A glutamate sat on a loop just past the end of a strand, a negative charge in a site otherwise rich in valines and basic side chains. It belonged to our target, choline-phosphate cytidylyltransferase from Agaricineae, and the binder was a 71-residue minibinder. Every structure and binding effect I describe came from computation alone, not from measurement.

The target sequence was: MEATLSDDDYDVVSNPGDLSLDASVGDLHARNLTVWEPQPCPASSNKIPAIKWTAAEIQEYVRKVAGERCTGVNKVFRIYVDGCFDTFTASHALQLRQAKLSFPEVQLFVGVFSDQTIRQHNYEPSISEEERYELVRHCRWVDEIIPDAPWKLDDDFLRKNLVDFVAIEEGASVNPTYDKIRVIGYDEVKRLGKAIPTRRIVGVQQPLGPRSNSPTPSTASPSTPRPPSPPEDFTNRLHLGCAL

The starting binder was: PQYFNLKEDIEEFYNVLSFLVFTETKKKIEKIAEELIKKAKDPENLWAVIDDNYLYFYYKGEVIESIKLIQ

The two are predicted to dock like this:
Amino acid sequence: MEATLSDDDYDVVSNPGDLSLDASVGDLHARNLTVWEPQPCPASSNKIPAIKWTAAEIQEYVRKVAGERCTGVNKVFRIYVDGCFDTFTASHALQLRQAKLSFPEVQLFVGVFSDQTIRQHNYEPSISEEERYELVRHCRWVDEIIPDAPWKLDDDFLRKNLVDFVAIEEGASVNPTYDKIRVIGYDEVKRLGKAIPTRRIVGVQQPLGPRSNSPTPSTASPSTPRPPSPPEDFTNRLHLGCAL
Amino acid sequence: PQYFNLKEDIEEFYNVLSFLVFTETKKKIEKIAEELIKKAKDPENLWAVIDDNYLYFYYKGEVIESIKLIQ
């Protein structure tokens, strides 16, 4: 006899294929249900290795970099990522996936720069901040967005939002071609011991970001002298095991 | 502590280092590592060890350089 359920009895039920354990029942429905993802397309997985990275592999790399700073037992970590997200790309989604999977339990907060903030730093957005907020909010990895995020991170912002770690793409915080004010903020995050990595993603087009309002390409005449011919350093060495 | 063989693990060492030091400090450390690799008779015995807030370079079991990562 199958009874019809009323709307008042609606609750979130685990998938049938996931029925396994009845250890601690009270919060099974709330815990870890938001991290499920569909299987990736095989063609995409072949081209983009980051799609195959497991939570365990991501967490291992985070632990390697963060060391003892990551020692929280049974804790939901509040992880922060920021950006323009102009426009939102597969590269962004895969970075956010790494941030969401960086610990066993994560609340992922994503700061999105306002149009005014982008323009104050001499860039021009291609879509409005409202559209960028909406795009990021719909990413399955994102738990909450912070609109009008600060361009330069500092301790006051991280404390106000109870941020445990800021996830920073590999290379971004030390690349001299990145915006210098943002680099200063990321160096402050490192000084506070709150920086964790996301690995660089290959096989995707990198986000273009907002356009620069200061297009001054250096077209100075090449005054570089012709390099001298190199000495013969034999790249095809015979008996290659003879060196140091 | 984290251990990096400078010959085998140099890229992993630089990646980890990029999260532990400021931009100018990383450039200095990379130069030191490249000089050590170039000058060592047995580069296979060069190690970088990150322990707490310090980086140590070891050659054949002896510390040859010590660098504080972030103040």
């Amino acid at each position: 006899m199958e009874a019809t359920l009323s709307d008042d009895d609606y609750d979130v039920v685990s998938n049938p294929g996931d029925l396994s354990l009845d250890a601690s029942v009270g919060d099974l429905h709330a815990r870890n249900l938001t991290v499920w993802e569909p299987q990736p397309c095989p063609a995409s997985s072949n081209k983009i290795p980051a799609i195959k990275w497991t939570a365990a592999e991501i967490q291992e790399y985070v632990r390697k970099v963060a060391g003892e700073r990551c020692t929280g037992v049974n804790k939901v970590f509040r992880i922060y990522v920021d950006g323009c997200f102009d426009t939102f790309t597969a590269s962004h989604a895969l970075q956010l996936r790494q941030a969401k999977l960086s610990f066993p339990e994560v609340q992922l907060f994503v700061g999105v720069f306002s149009d005014q903030t982008i323009r104050q730093h001499n860039y021009e957005p291609s879509i409005s901040e409202e559209e960028r907020y909406e795009l990021v909010r719909h990413c399955r990895w994102v738990d909450e967005i912070i609109p009008d995020a600060p361009w330069k991170l500092d301790d006051d912002f991280l404390r106000k939002n109870l941020v445990d770690f800021v996830a920073i793409e590999e290379g971004a915080s030390v690349n001299p071609t990145y915006d210098k004010i943002r680099v200063i903020g990321y160096d402050e995050v490192k000084r506070l011991g709150k920086a964790i990595p996301t690995r660089r993603i290959v096989g995707v087009q990198q986000p273009l970001g907002p356009r620069s309002n200061s297009p001054t390409p250096s077209t100075a005449s090449p005054s570089t002298p012709r390099p001298p011919s190199p000495p013969e350093d034999f790249t095809n060495r015979l008996h290659l095991g003879c060196a140091l | 502590p984290q251990y990096f063989n400078l010959k085998e693990d140099i890229e992993e060492f630089y990646n980890v280092l990029s999260f532990l030091v400021f931009t100018e400090t990383k450039k200095k450390i990379e130069k030191i590592a490249e000089e050590l690799i170039k000058k060592a008779k047995d580069p296979e015995n060069l190690w970088a060890v990150i322990d707490d807030n310090y980086l140590y370079f070891y050659y054949k079991g002896e510390v040859i350089e010590s660098i504080k990562l972030i103040q």

Each trial made substitutions in the template, meaning the best binder so far, and was compared with it. The first template had no reliably predicted position on the target.

Trial 1 made p.Leu20Ala in the binder's first helix, and our calculations indicated that it was about neutral toward complex formation. Neither version could be placed with confidence, so I could not tell what the larger side chain had been doing. Leucine stayed.

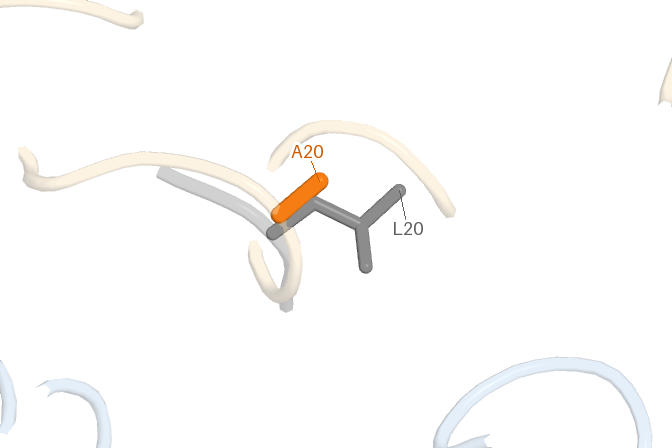
The p.Leu20Ala site, with the old side chain gray and the new one orange; target residues, blue when drawn, were out of range. In every panel, a dashed line is a polar contact in that particular model; only those that persist from model to model count as bonds in the text.

Trial 2 put p.Ala40Leu in a loop, and this binder was predicted to be little different from the template. The extra hydrophobic bulk brought no defined binding mode, and it was not kept.

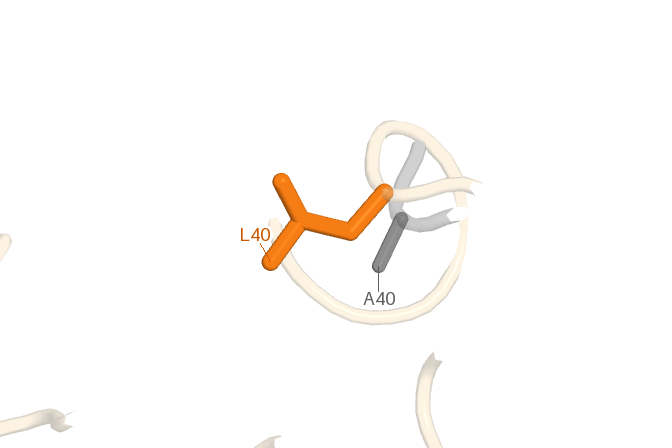
The p.Ala40Leu site, with no target residue near enough to draw.

Trial 3 paired p.Phe19Glu in the first helix with p.Phe22Leu in the following loop. After these substitutions, the binder showed a predicted loss in affinity. Trading an aromatic ring for a charge was the more drastic change, but without a trustworthy pose I could blame neither, and both were dropped.

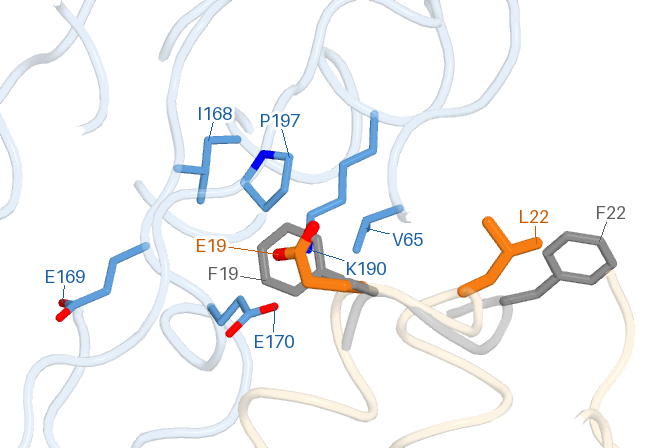
The substitutions p.Phe19Glu and p.Phe22Leu, with target residues including Val65, Ile168, Glu170 and Lys190.

Trial 4 made p.Phe19Pro alone. In comparison to the template, it showed a loss of computed affinity and was discarded. The pose remained uncertain, but proline both removed the ring and risked distorting the helix, and either could have mattered.

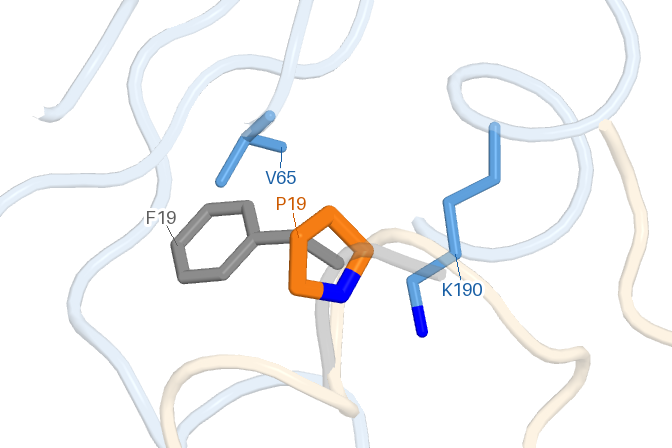
The substitution p.Phe19Pro, with target Val65 and Lys190.

Trial 5 combined p.Asn15Lys and p.Phe19Arg in the first helix. With both in place, the binder was expected to hold the target more loosely, so the template stood. The helix had gained positive charge and lost its phenylalanine at 19, but no dependable contacts explained the result.

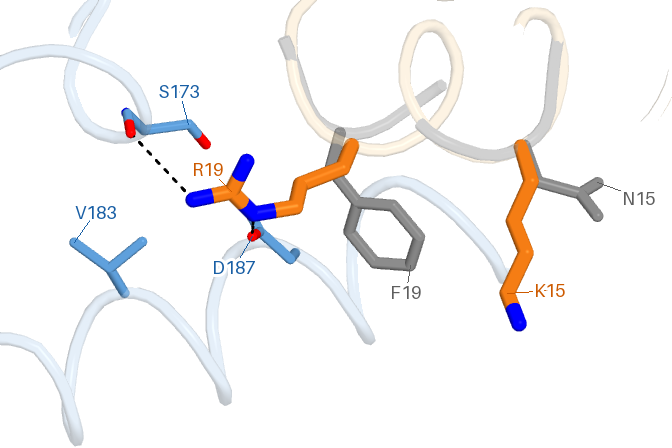
The substitutions p.Asn15Lys and p.Phe19Arg, with target Ser173, Val183 and Asp187.

Trial 6 brought p.Glu12Trp and p.Phe19Lys to the same helix. The model suggested that they left affinity lower than before, and neither was kept. Placement was still unresolved. Every variant lacking the binder's Phe19 had now fallen behind, which hinted that the ring mattered, although only proline had been tested alone.

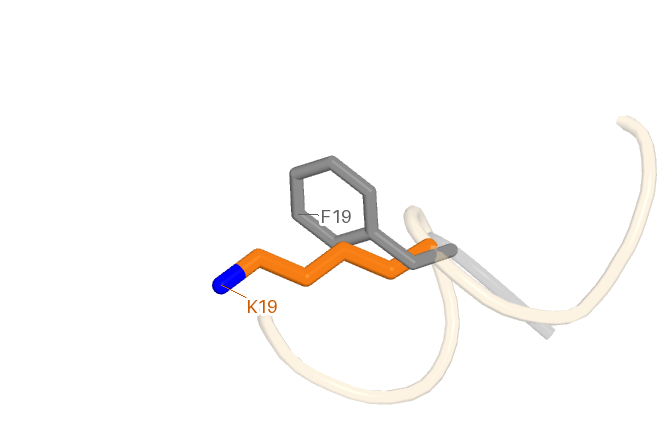
The p.Phe19Lys site, with no target residue in drawing range.

Trial 7 made p.Ile70Val in the loop at the binder's C-terminus, and our calculations indicated that it disfavored complex formation. Valine was only one carbon smaller, and no reliable structure showed why that should count. Isoleucine stayed.

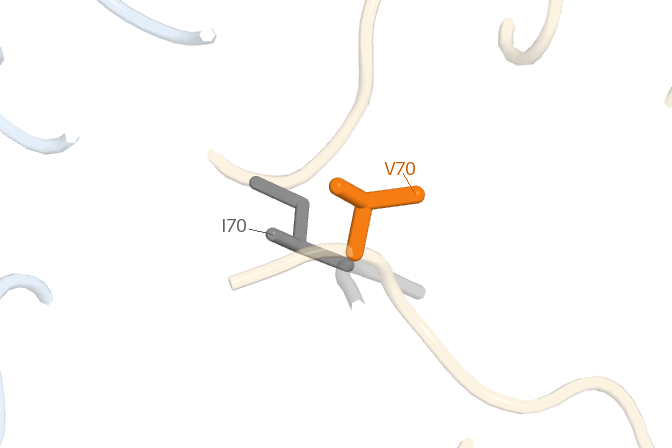
The p.Ile70Val site, with no target residue close enough to show.

Trial 8 reversed a charge in the second helix with p.Lys27Glu, and this binder was predicted to be much like the template. The variant could be placed on the target, but its Glu27 made no lasting contact there, which may explain the indifference. It was not adopted.

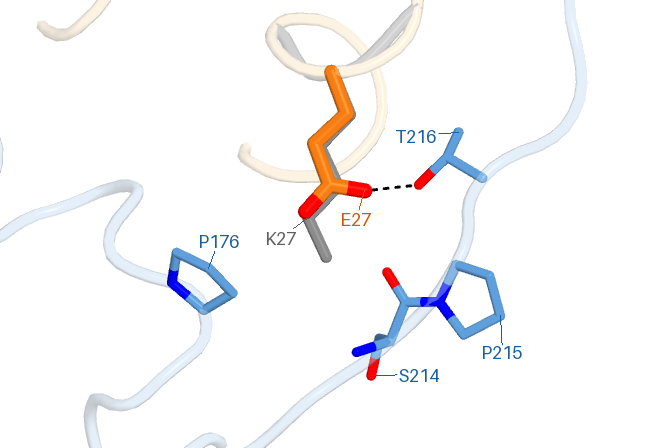
The substitution p.Lys27Glu, with target Pro176, Ser214, Pro215 and Thr216.

Trial 9 joined p.Thr23Leu in the second helix to p.Ile70Asp in the terminal loop. Afterward, modelled affinity fell relative to the template, and both were set aside. One removed a hydroxyl and the other put a charge in place of a hydrocarbon, but with no settled pose the cause stayed open.

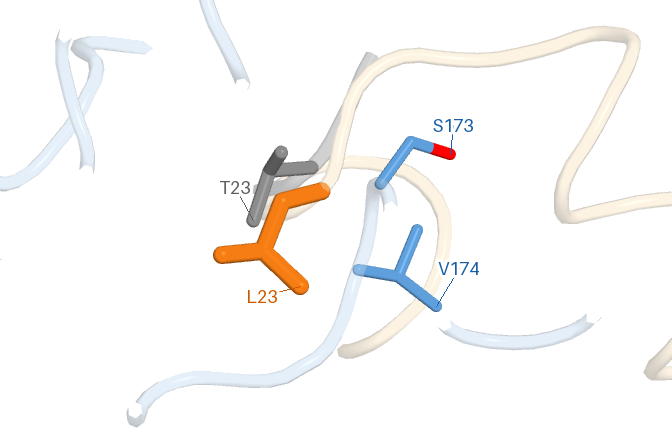
The substitution p.Thr23Leu, with target Ser173 and Val174.

Trial 10 combined p.Gln2Leu in the first strand with p.Phe22Leu in the loop between the helices. Compared with the template, this binder showed a gain in predicted affinity. It also took up a defined pose, with Leu2 against the target's Lys64 and Leu22 against the target's Asp187 and Arg191. Lysine and arginine have long hydrocarbon stems, which plausibly suited the leucines. Neither substitution could claim the gain alone, and both entered the template.

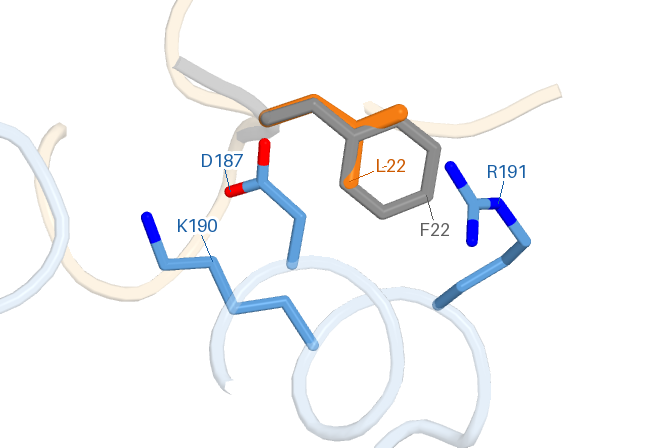
The substitution p.Phe22Leu, with target Asp187, Lys190 and Arg191.

Trial 11 made p.Asp9Asn in the first helix, and the binder was expected to bind about as before. The pose moved, but neither side chain kept in touch with the target, so this charge apparently mattered little. Aspartate stayed.

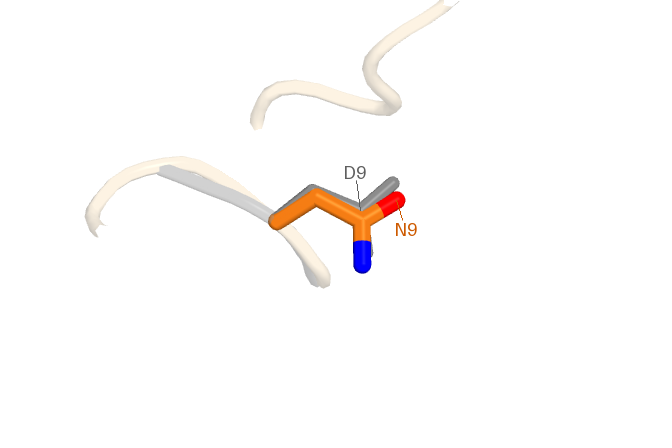
The p.Asp9Asn site, with no target residue near enough to appear.

Trial 12 paired p.Val16Ile in the first helix with p.Lys26Phe in the second. The model suggested that they left affinity far higher than before. The binder's Val16 had rested on target Val65, and the longer isoleucine reached target Tyr61 as well. At binder position 26, a ring replaced a flexible, charged chain against target Val174, probably a better match for that nonpolar residue. As the binder resettled, its Asn15 gained a hydrogen bond to target Glu170, our loop glutamate, and its Phe19 met target Ala195. The credit could not be divided, and both substitutions were carried forward.

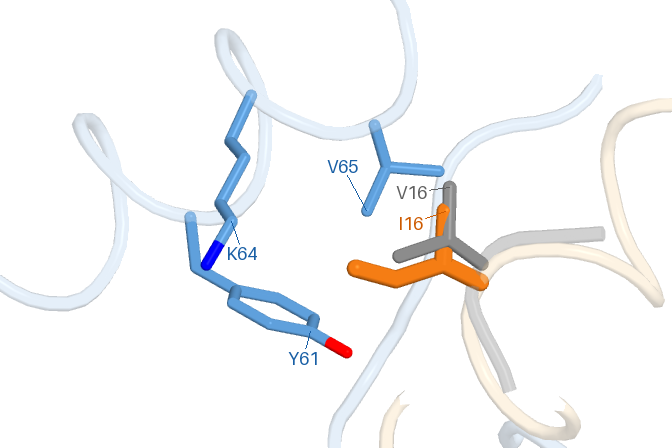
The substitution p.Val16Ile, with target Tyr61, Lys64 and Val65.

Trial 13 made p.Phe19Tyr in the first helix, and our calculations indicated that it favored complex formation. Phenylalanine had nestled among the target's Val65, Ile168, Glu170, Ala195, Ile196 and Pro197. In a shifted pose, tyrosine gave up packing against Glu170 and Ala195, kept the rest, and formed hydrogen bonds to the backbone of Ile168 and Glu170. I inferred that the ring filled a largely hydrophobic pocket while the hydroxyl satisfied main-chain groups lining it. Tyrosine joined the template.

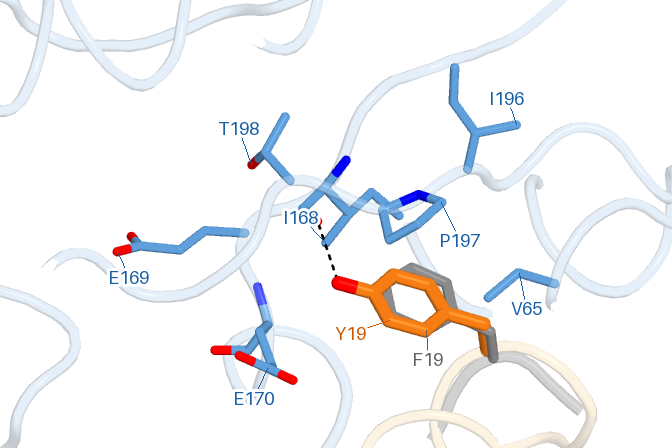
The substitution p.Phe19Tyr, with target residues including Val65, Ile168, Glu170, Ile196 and Pro197.

Trial 14 introduced p.Ile16Phe in the first helix and p.Leu22Phe in the loop. Carrying both, the binder was predicted to be far weaker than the template. Its Ile16 had by then been leaning on target Tyr61 and Lys64, and its Leu22 on target Asp187 and Arg191. With the phenylalanines, no credible pose remained. Perhaps one or both rings were too bulky for these surfaces, and the pair was rejected.

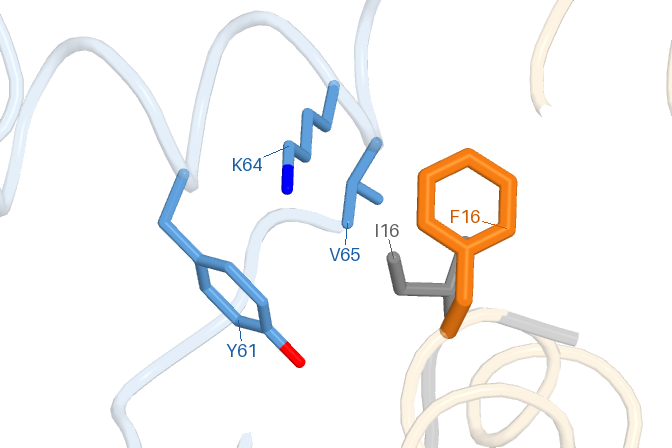
The substitution p.Ile16Phe, laid onto the earlier pose, with target Tyr61, Lys64 and Val65.

Trial 15 made p.Leu20Met in the first helix and p.Leu22His in the loop, after which the binder showed a loss in computed affinity. Its Leu20 had sat against target Val65, whereas methionine only grazed target Lys64 and Val65. Histidine stayed against target Asp187 and hydrogen-bonded to its backbone, but lost target Arg191. The pose also moved, bringing the binder's Tyr19 against target Glu170. The new contacts seemingly did not repay the lost leucine packing, though I could not say which position cost more. Both leucines stayed.

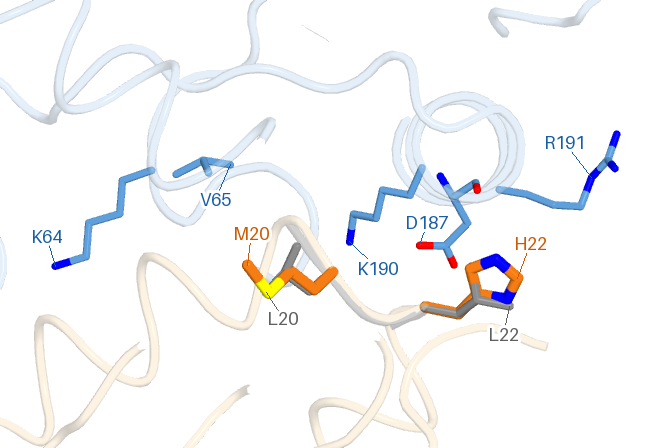
The substitutions p.Leu20Met and p.Leu22His, with target Lys64, Val65, Asp187, Lys190 and Arg191.

Trial 16 made p.Leu2Ile in the first strand. In comparison to the template, predicted affinity was essentially unchanged. Despite a shift in pose, isoleucine lay against target Lys64 as leucine had, suggesting that either branching pattern served. The template kept leucine.

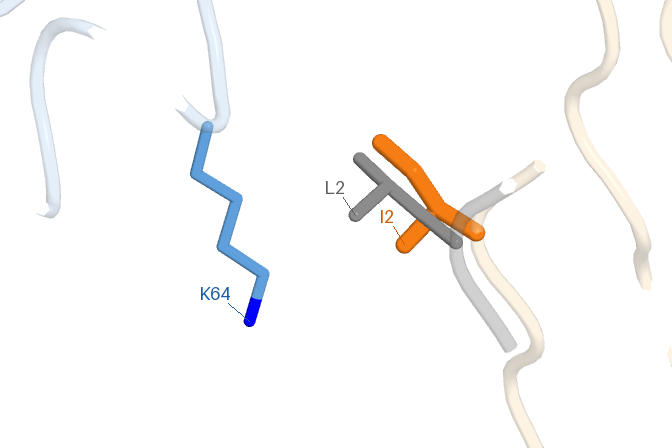
The substitution p.Leu2Ile, with target Lys64.

Trial 17 combined p.Leu2Phe in that strand with p.Phe26Gln in the second helix. Once they were in, the binder was modelled as binding more loosely. Its Phe2 touched target Val65 as well as Lys64, and its Gln26 still met target Val174, though with a polar side chain. But the binder shifted, losing the salt bridge from its Glu12 to target Lys64 and the hydrogen bond from its Asn15 to target Glu170. Those indirect losses may have been the cost. Either substitution could have caused them, and neither was kept.

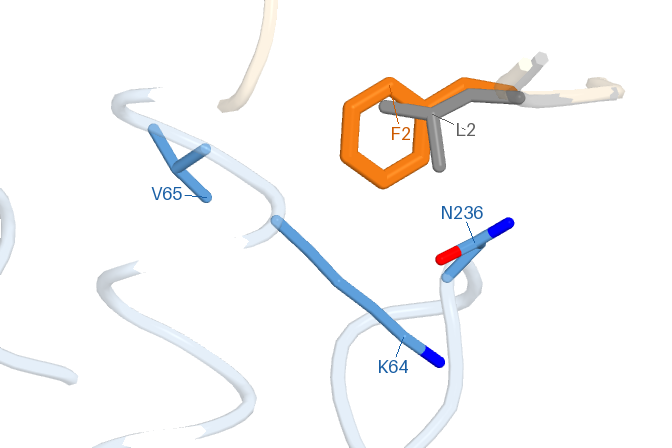
The substitution p.Leu2Phe, with target Lys64, Val65 and Asn236.

Trial 18 made p.Val21Ala in the loop between the helices, and the model suggested that it left affinity higher than before. Valine and alanine both hydrogen-bonded to target Lys190 through their own backbone, so that contact did not explain the gain. The smaller side chain may have let the binder settle differently, since the pose moved and its Ile70 came to rest on target Arg191. Alanine was kept.

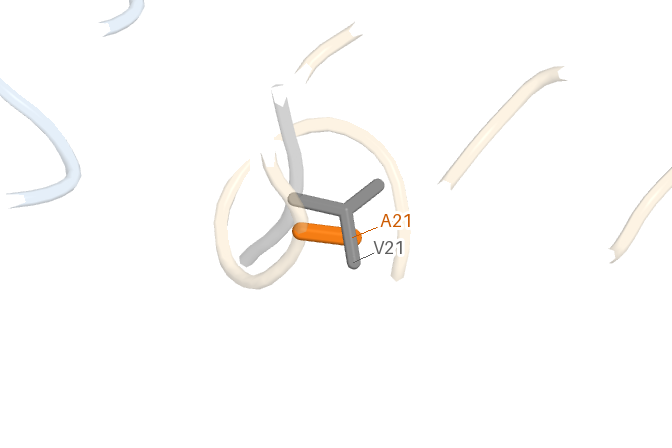
The p.Val21Ala site, with no target residue close enough to draw.

That template was the best design overall, predicted to bind far better than the start and with a confidently modelled interface. It carried p.Gln2Leu, p.Val16Ile, p.Phe19Tyr, p.Val21Ala, p.Phe22Leu and p.Lys26Phe.

Its sequence was: PLYFNLKEDIEEFYNILSYLALTETFKKIEKIAEELIKKAKDPENLWAVIDDNYLYFYYKGEVIESIKLIQ

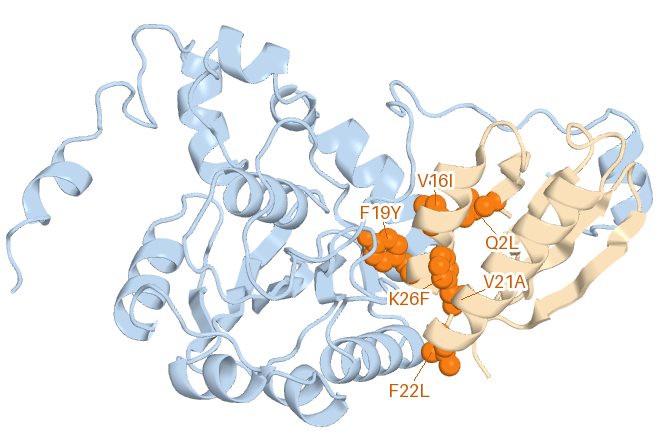
The whole final complex, with the target pale blue, the binder pale orange and the side chains that differed from the start as orange spheres.

So what did this target want from a binder? At the center, the predictions favored tyrosine at binder position 19, with its ring among target Val65, Ile168, Ile196 and Pro197 and hydrogen bonds to the target's backbone. Around it they favored medium aliphatic side chains: leucine or isoleucine at 2 for target Lys64, isoleucine at 16 for target Tyr61, Lys64 and Val65, leucine at 20 for target Val65, leucine at 22 for target Asp187 and Arg191, and isoleucine at 70 for target Lys190 and Arg191. They also favored a small alanine at 21 and phenylalanine at 26 over target Val174, though the evidence for 16, 22 and 26 came only from paired substitutions.

Polar contacts framed that packing in the model. The binder's Glu12 paired with target Lys64, its Asn15 bonded to target Glu170, its Ser18 backbone to target Ser173 and Lys190, and its Thr23 to target Ser173 and Asp187. The predictions favored keeping these, and avoiding proline at 19 and valine at 70. Less certainly, because the changes came in pairs, they argued against a charge at 19 or 70, rings at 2, 16 or 22, methionine at 20, and glutamine at 26.